The target is a MafI family immunity protein from Actinomycetes.

Target sequence: MTVDREALQASWNQTYGHLDAARAHLMSLPDIDLSPTLEFLEHNELGLAFDSLVDLGDDLDLPLAYWHHLDQAAREMRLYTDARHKPHLTAADLCCRHLAAASEKE

Starting minibinder: DDDLEFYIDLFMQRVDRVAKSSEYPDDEDEFERIVQEPFEEFVEENEDEFDADVVKELVVKARRRLDRFYRYLLSKNKRRRRRRRRRRRKR

A model of the two together, with the target as the first chain:
């Protein structure tokens, strides 16, 4: 099977942009360890970066823009459409719930 | 060099998929079992495309990426256990 490298790289770049924009919301917050997220982004481990940002945000009161960026990354990575393995509290499900809650506040 | 990183990145996307399917195991033996097939496929695919020296480099890089990924799973399971304890307390 021939992999379309240019298209895949463009998709990875788009996902990276959203994850980095979400990460930027956390840069000013105290006691937030962004080292794993930055390492994952540096090495193109976008799924782990997404999961780490959802986990970090779970305990925080973050604006709609944060969850919107994470939602866009999840859509680009097609995390909502992979029905084969959806555990109860996956990061994608948690992101979706936070997005809905943030949308009601704004 | 950047070409080799593309194949490493593709491999790690497959690893992430199987780890999600197994609810991100933190047991080292279980982790090694679930990544064995993606790793073997990675080696076979690159042995067909590259010289032995290049494949050796890819294997070293892939192994380092797996070690890094596993360390994250240990941290992630620690956070998951904390969330379960908080839910029990709220009952």
């Amino acid at each position: 099977m021939t992999v379309d490298r240019e298209a895949l790289q463009a998709s990875w770049n788009q996902t990276y942009g959203h994850l980095d924009a979400a990460r930027a919301h956390l840069m000013s917050l105290p006691d937030i360890d962004l080292s794993p997220t930055l390492e994952f982004l540096e090495h193109n481990e976008l799924g782990l970066a997404f999961d780490s940002l959802v986990d970090l945000g779970d305990d925080l009161d973050l604006p709609l823009a944060y969850w919107h960026h994470l939602d866009q990354a999840a859509r680009e990575m097609r995390l909502y459409t992979d029905a084969r393995h959806k555990p109860h509290l996956t990061a994608a499900d948690l992101c979706c719930r936070h997005l809905a809650a943030a949308s009601e506040k704004e | 060099d950047d070409d080799l990183e593309f194949y490493i990145d593709l491999f790690m996307q497959r690893v992430d998929r199987v780890a999600k399917s197994s609810e991100y195991p933190d047991d080292e033996d279980e982790f090694e079992r679930i990544v064995q097939e993606p790793f073997e496929e990675f080696v076979e695919e690159n042995e067909d495309e590259f010289d032995a020296d290049v494949v050796k480099e890819l294997v070293v890089k892939a192994r380092r990426r797996l070690d890094r990924f596993y360390r994250y799973l240990l941290s992630k399971n620690k956070r998951r256990r904390r969330r379960r304890r908080r839910r029990r307390r709220k009952r």

Every structure and binding outcome here is computed, and none has been measured.

We begin with D9Y/R65Q/R83E, which is expected to reduce affinity. In the starting binder, Asp9 on helix 1 rests against target Trp12 and hydrogen-bonds to target Asn44. On helix 3, Arg65 pairs with the target's Glu45, and Arg83 with its Asp55 and Asp58. The variant cannot be placed reliably. Added bulk at position 9 or lost charge pairing could be responsible, and the starting design remains our reference for comparison.

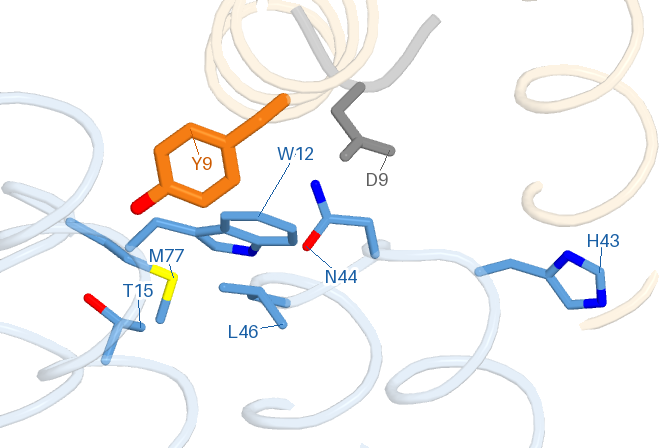
D9Y, with the old side chain gray, the new one orange, and target residues including Trp12 and Asn44 blue. Each close-up shows one of several predicted models, with close polar atoms joined by dashes; some don't hold up in repeat predictions, and the text doesn't count them.

The next step is L10A, and predicted affinity is higher. On helix 1, the binder's Leu10 only grazes target Val3, Leu8 and Trp12, whereas alanine settles against Trp12. A smaller side chain probably lets the helix fit more closely against that broad ring. This design becomes the reference.

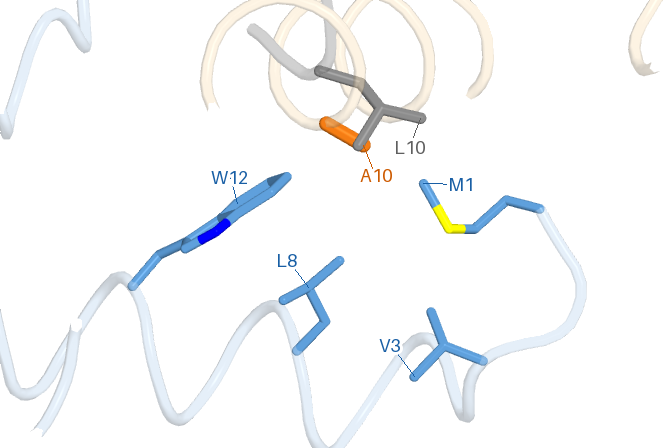
L10A beside target Met1, Val3, Leu8 and Trp12.

Now take D9Y alone: predicted affinity is much lower. Aspartate here touches target Trp12 and hydrogen-bonds to target Asn44, but with tyrosine no dependable binding arrangement emerges. This replacement is harmful by itself, plausibly because a large ring cannot stand in for a short acidic group.

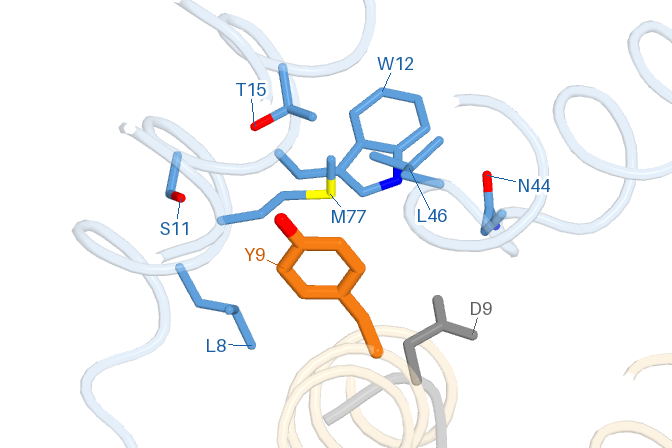
D9Y among target residues including Trp12, Asn44, Leu46 and Met77.

Y72F, on helix 3, leaves predicted affinity essentially unchanged. The tyrosine lies against target Phe40 and Leu48, and phenylalanine keeps both while also reaching target Glu39 and Glu45. The hydroxyl therefore seems dispensable, though with no clear gain the reference keeps tyrosine.

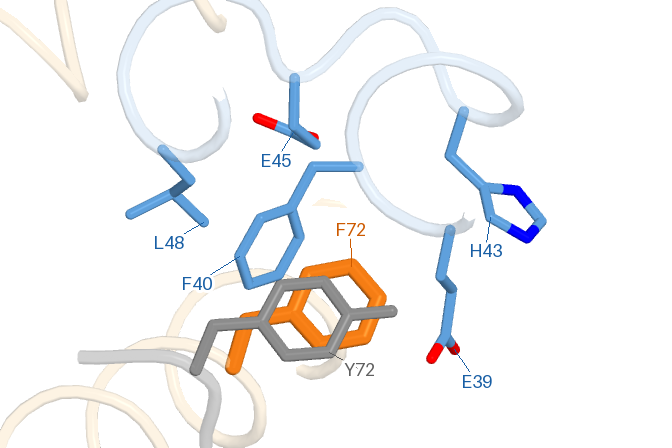
Y72F with target Glu39, Phe40, His43, Glu45 and Leu48.

Combining P25K/Y72F/K76R is expected to reduce affinity. Binder position 25, in a loop, has no lasting contact either way. The binder's Phe72 stays on target Phe40 and Leu48, and its Arg76 preserves the salt bridge to target Asp51, but its Arg83 loses target Asp58. Since Y72F alone is neutral, suspicion falls on the other replacements or on the combination.

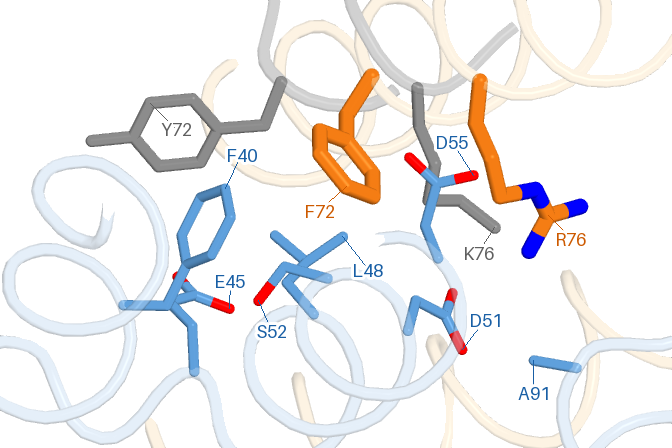
Y72F and K76R near target Phe40, Leu48, Asp51 and Asp55.

With Q13W/S21E/R87W, predicted affinity is lower. On helix 1, position 13 trades a hydrogen bond to target Trp12 for packing against target Leu8, Trp12, Leu46 and Met77, while position 21 stays unengaged. On helix 3, tryptophan at 87 adds packing but turns a salt bridge with target Asp58 into a hydrogen bond. The binder's Arg17 also ends up near target Arg78. Less favorable electrostatics may outweigh the extra packing, though no single replacement can be blamed.

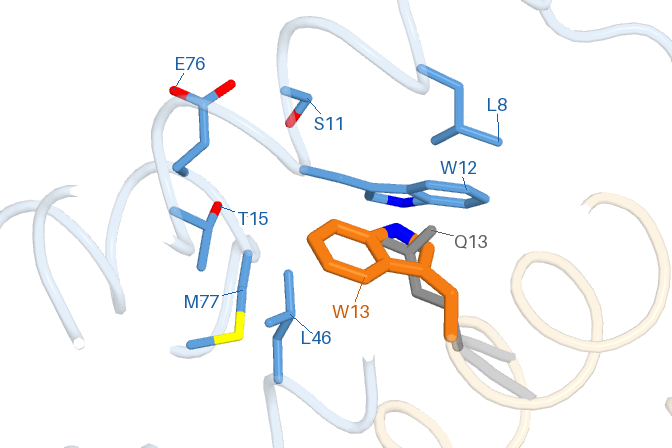
Q13W amid target residues including Leu8, Trp12, Leu46 and Met77.

D9E/Y72G/R87E is expected to reduce affinity. Glutamate at binder position 9 retains the aspartate's contacts. Glycine at 72, however, leaves target Phe40 and Leu48 almost untouched, and the charge reversal at 87 removes a salt bridge to target Asp58. Those losses look the likelier causes, but this step does not separate them.

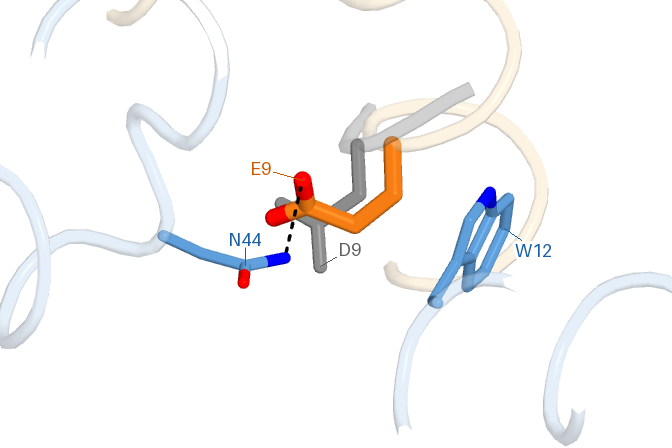
D9E next to target Trp12 and Asn44.

For F6H/K20S/R86Q, predicted affinity is far lower. On helix 1 of the reference, Phe6 nestles among target Arg5, Leu8 and Trp12, while Lys20 pairs with target Asp51 and touches target Leu79. Arg86 on helix 3 has no regular partner. The variant's placement is too uncertain to read contacts from. A more polar ring at 6 and the missing charge at 20 could loosen both ends of helix 1.

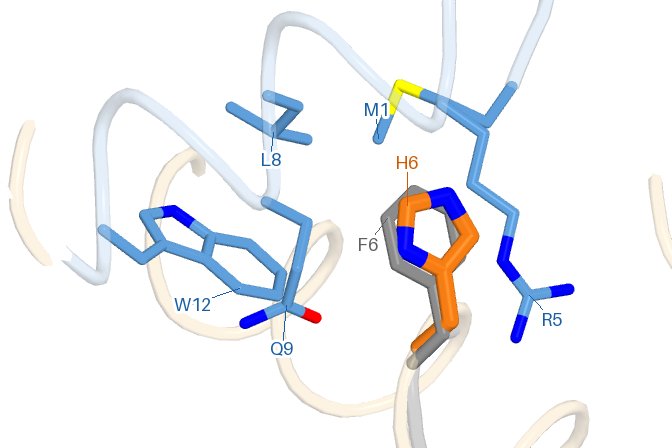
F6H near target Arg5, Leu8, Gln9 and Trp12, with the variant overlaid on the earlier design's pose.

Next comes Y24E/R65A/K76R, which is expected to enhance affinity greatly. The binder's loop residue 24 goes from marginal contact to none that persists. On helix 3, Ala65 gives up the arginine's bonds to target His43 and Glu45, and position 76 exchanges a salt bridge with target Asp51 for packing on target Asp55. Locally these look mostly like losses, but the whole binder shifts: its Phe6 gains target Gln9, its Met12 meets target Glu45, and its Asp9 now holds target Asn44 through a backbone hydrogen bond. The new seating may explain the gain, and all three replacements enter the reference together.

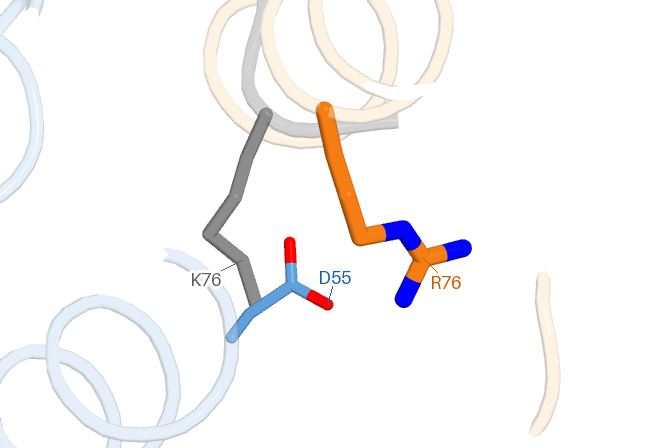
K76R and target Asp55, with the old binder overlaid on the new pose.

After K61S, predicted affinity is higher. Neither lysine nor serine at this helix 3 position touches the target consistently, so the contacts offer no explanation. We carry Ser61 forward in the reference.

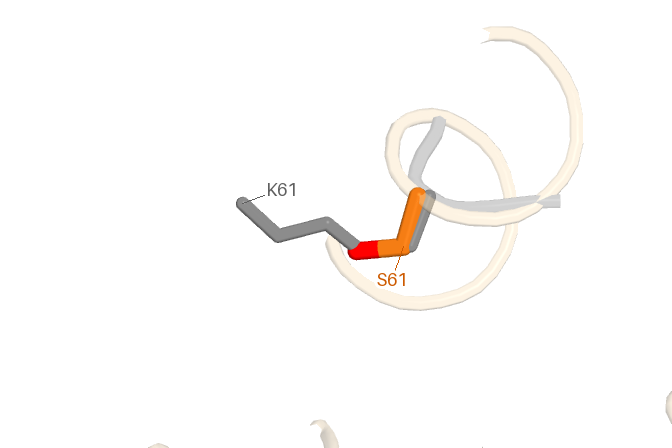
K61S, with no target residue near enough to draw.

K20R/E45D/R80M is expected to reduce affinity. Arginine at binder position 20 keeps the salt bridge to target Asp51, and binder position 45, on helix 2, stays out of the interface. Methionine at 80, on helix 3, forfeits a salt bridge to target Asp55. The binder also moves, and its Asp2 and Asp9 lose their backbone hydrogen bonds to target Arg5 and Asn44. Removing a positive charge beside an acidic surface is one plausible cause.

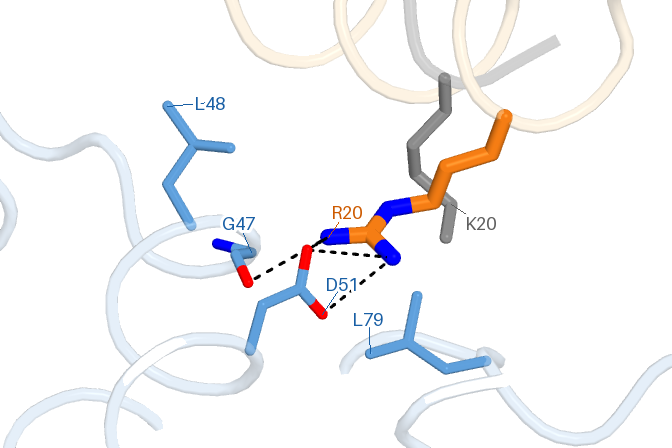
K20R with target Gly47, Leu48, Asp51 and Leu79, the old binder overlaid on the new pose.

With Y72R, predicted affinity is sharply lower. The binder's Tyr72 now lies across target Pro36, Phe40 and Ser52, and the arginine variant finds no convincing fit. Despite the acidic residues nearby, this spot appears to want an aromatic ring, which agrees with phenylalanine being tolerated and glycine losing the packing.

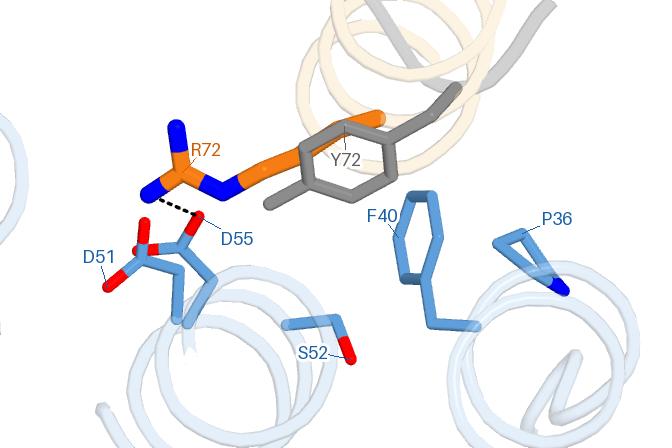
Y72R among target Pro36, Phe40, Asp51, Ser52 and Asp55.

The replacement D9S is expected to reduce affinity substantially. Serine still touches target Trp12 and hydrogen-bonds to target Asn44, so the local contacts hardly explain the drop. Along the helix, however, the binder's Asp2, Phe6 and Met12 lose contacts with target Arg5, Gln9 and His43, respectively. With both tyrosine and serine faring badly, aspartate's size and charge together may help seat helix 1.

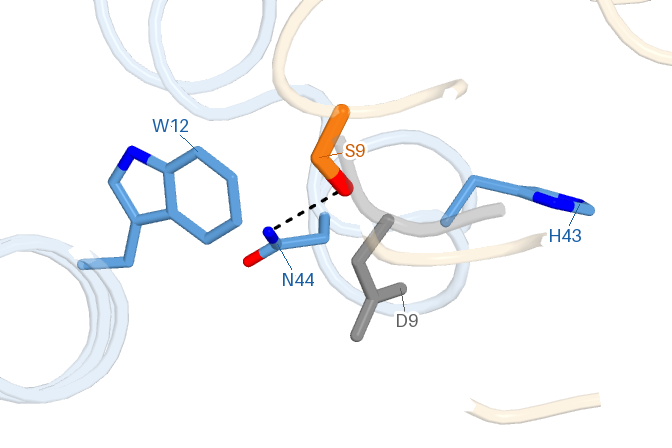
D9S beside target Trp12, His43 and Asn44.

Taken alone, K20R makes little difference to predicted affinity. Both side chains lie along target Gly47, Leu48 and Leu79 and pair with target Asp51, and arginine adds a hydrogen bond to the Gly47 backbone. Either long, positive residue seems to serve, which suggests that K20R/E45D/R80M suffers from its other replacements or their combination. The reference retains lysine.

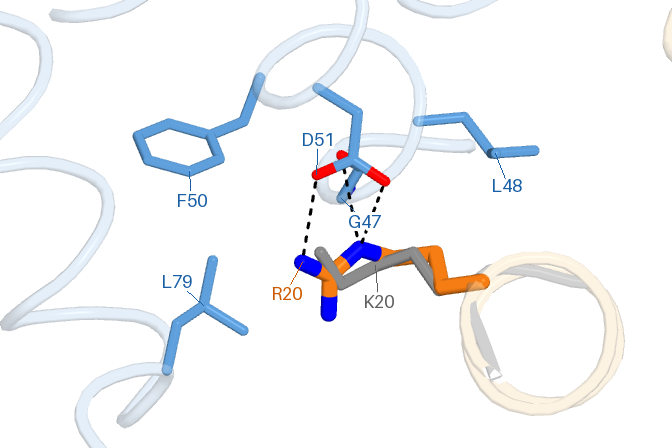
K20R near target Gly47, Leu48, Phe50, Asp51 and Leu79.

Predicted affinity is lower with R14Q. This helix 1 position has no persistent target partner before or after, although the binder's Glu23 loses a hydrogen bond to target His88. The effect may be indirect, and the contacts do not settle it.

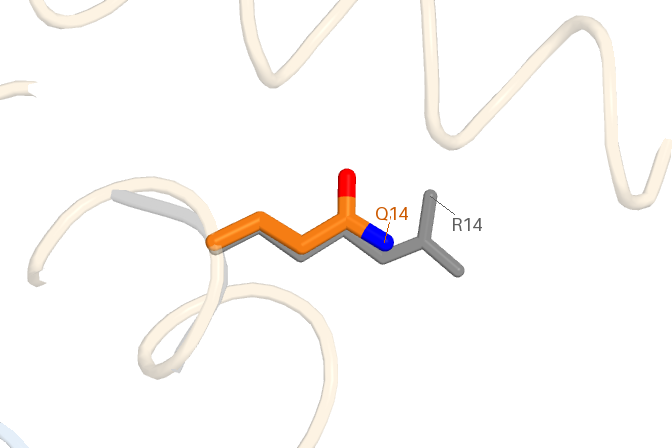
R14Q, with no target residue within drawing distance.

The step F6Y/Q13L/F69Y is expected to reduce affinity markedly. Binder position 6 loses its hold on target Arg5, Leu8, Gln9 and Trp12, and position 13 lets go of target Trp12 and Asn44, while position 69 on helix 3 stays against target Leu48. The binder shifts, and its Asp9 loses contacts too. A hydroxyl in a snug site, or a leucine unable to replace glutamine's hydrogen bond, could dislodge helix 1, but neither is tested alone.

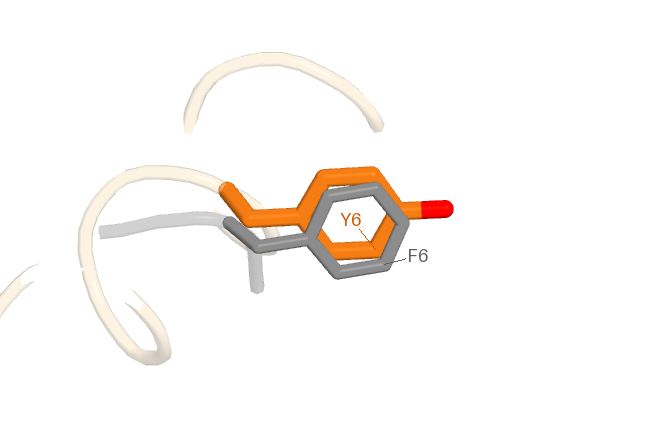
F6Y, with the old binder overlaid on the new pose and no target residue near enough to draw.

With E49L, predicted affinity stays about level. On helix 2, the glutamate has no lasting target contact, and leucine merely brushes target Met1, so the position seems peripheral. The binder's Glu23 again loses its bond to target His88, which makes that loss an unlikely explanation for R14Q. The reference is unchanged.

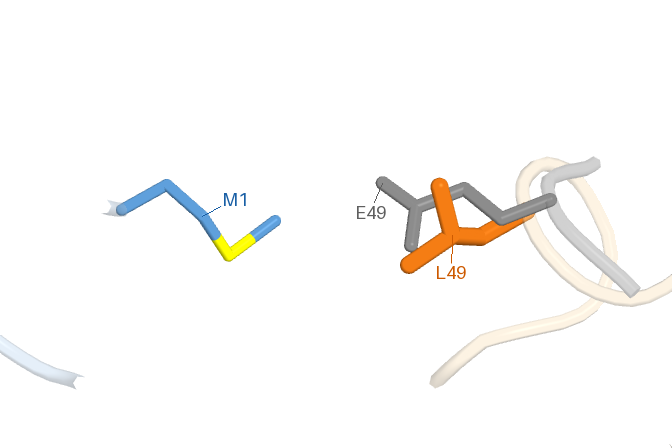
E49L and target Met1.

The best design overall carries L10A/Y24E/K61S/R65A/K76R. Its predicted affinity is far higher than that of the starting binder, and its interface is modelled with confidence.

Final minibinder: DDDLEFYIDAFMQRVDRVAKSSEEPDDEDEFERIVQEPFEEFVEENEDEFDADVVKELVVSARRALDRFYRYLLSRNKRRRRRRRRRRRKR

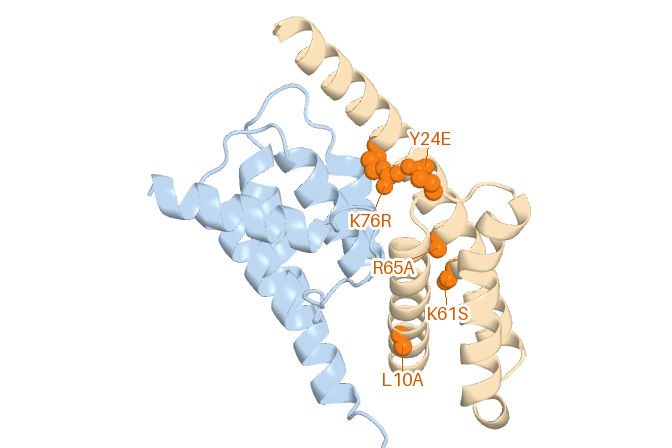
The final complex, with the target pale blue, the binder pale orange, and side chains that differ from the start as orange spheres.

So what does this target want? The predictions favor a binder that grips with helices 1 and 3. On helix 1, they favor phenylalanine at 6, aspartate at 9 and a small alanine at 10, all gathered around target Trp12, with glutamine at 13 bonding to the backbone of target Asn44. Position 20 takes either lysine or arginine to meet target Asp51.

On helix 3, they favor an aromatic ring at 72 against target Phe40, followed by arginines at 76, 79, 80, 83 and 86 facing the acidic patch around target Asp55 and Asp59. The binder's Glu24, Ala65 and Arg76 are supported only as a set, and its Ser61 helps for reasons the contacts do not reveal.

The predictions argue most clearly against tyrosine or serine at binder position 9 and arginine at 72, and also against glutamine at 14. Combined replacements further suggest avoiding more polar rings at 6, hydrophobic residues at 13, and the loss of positive charges that face the target's aspartates.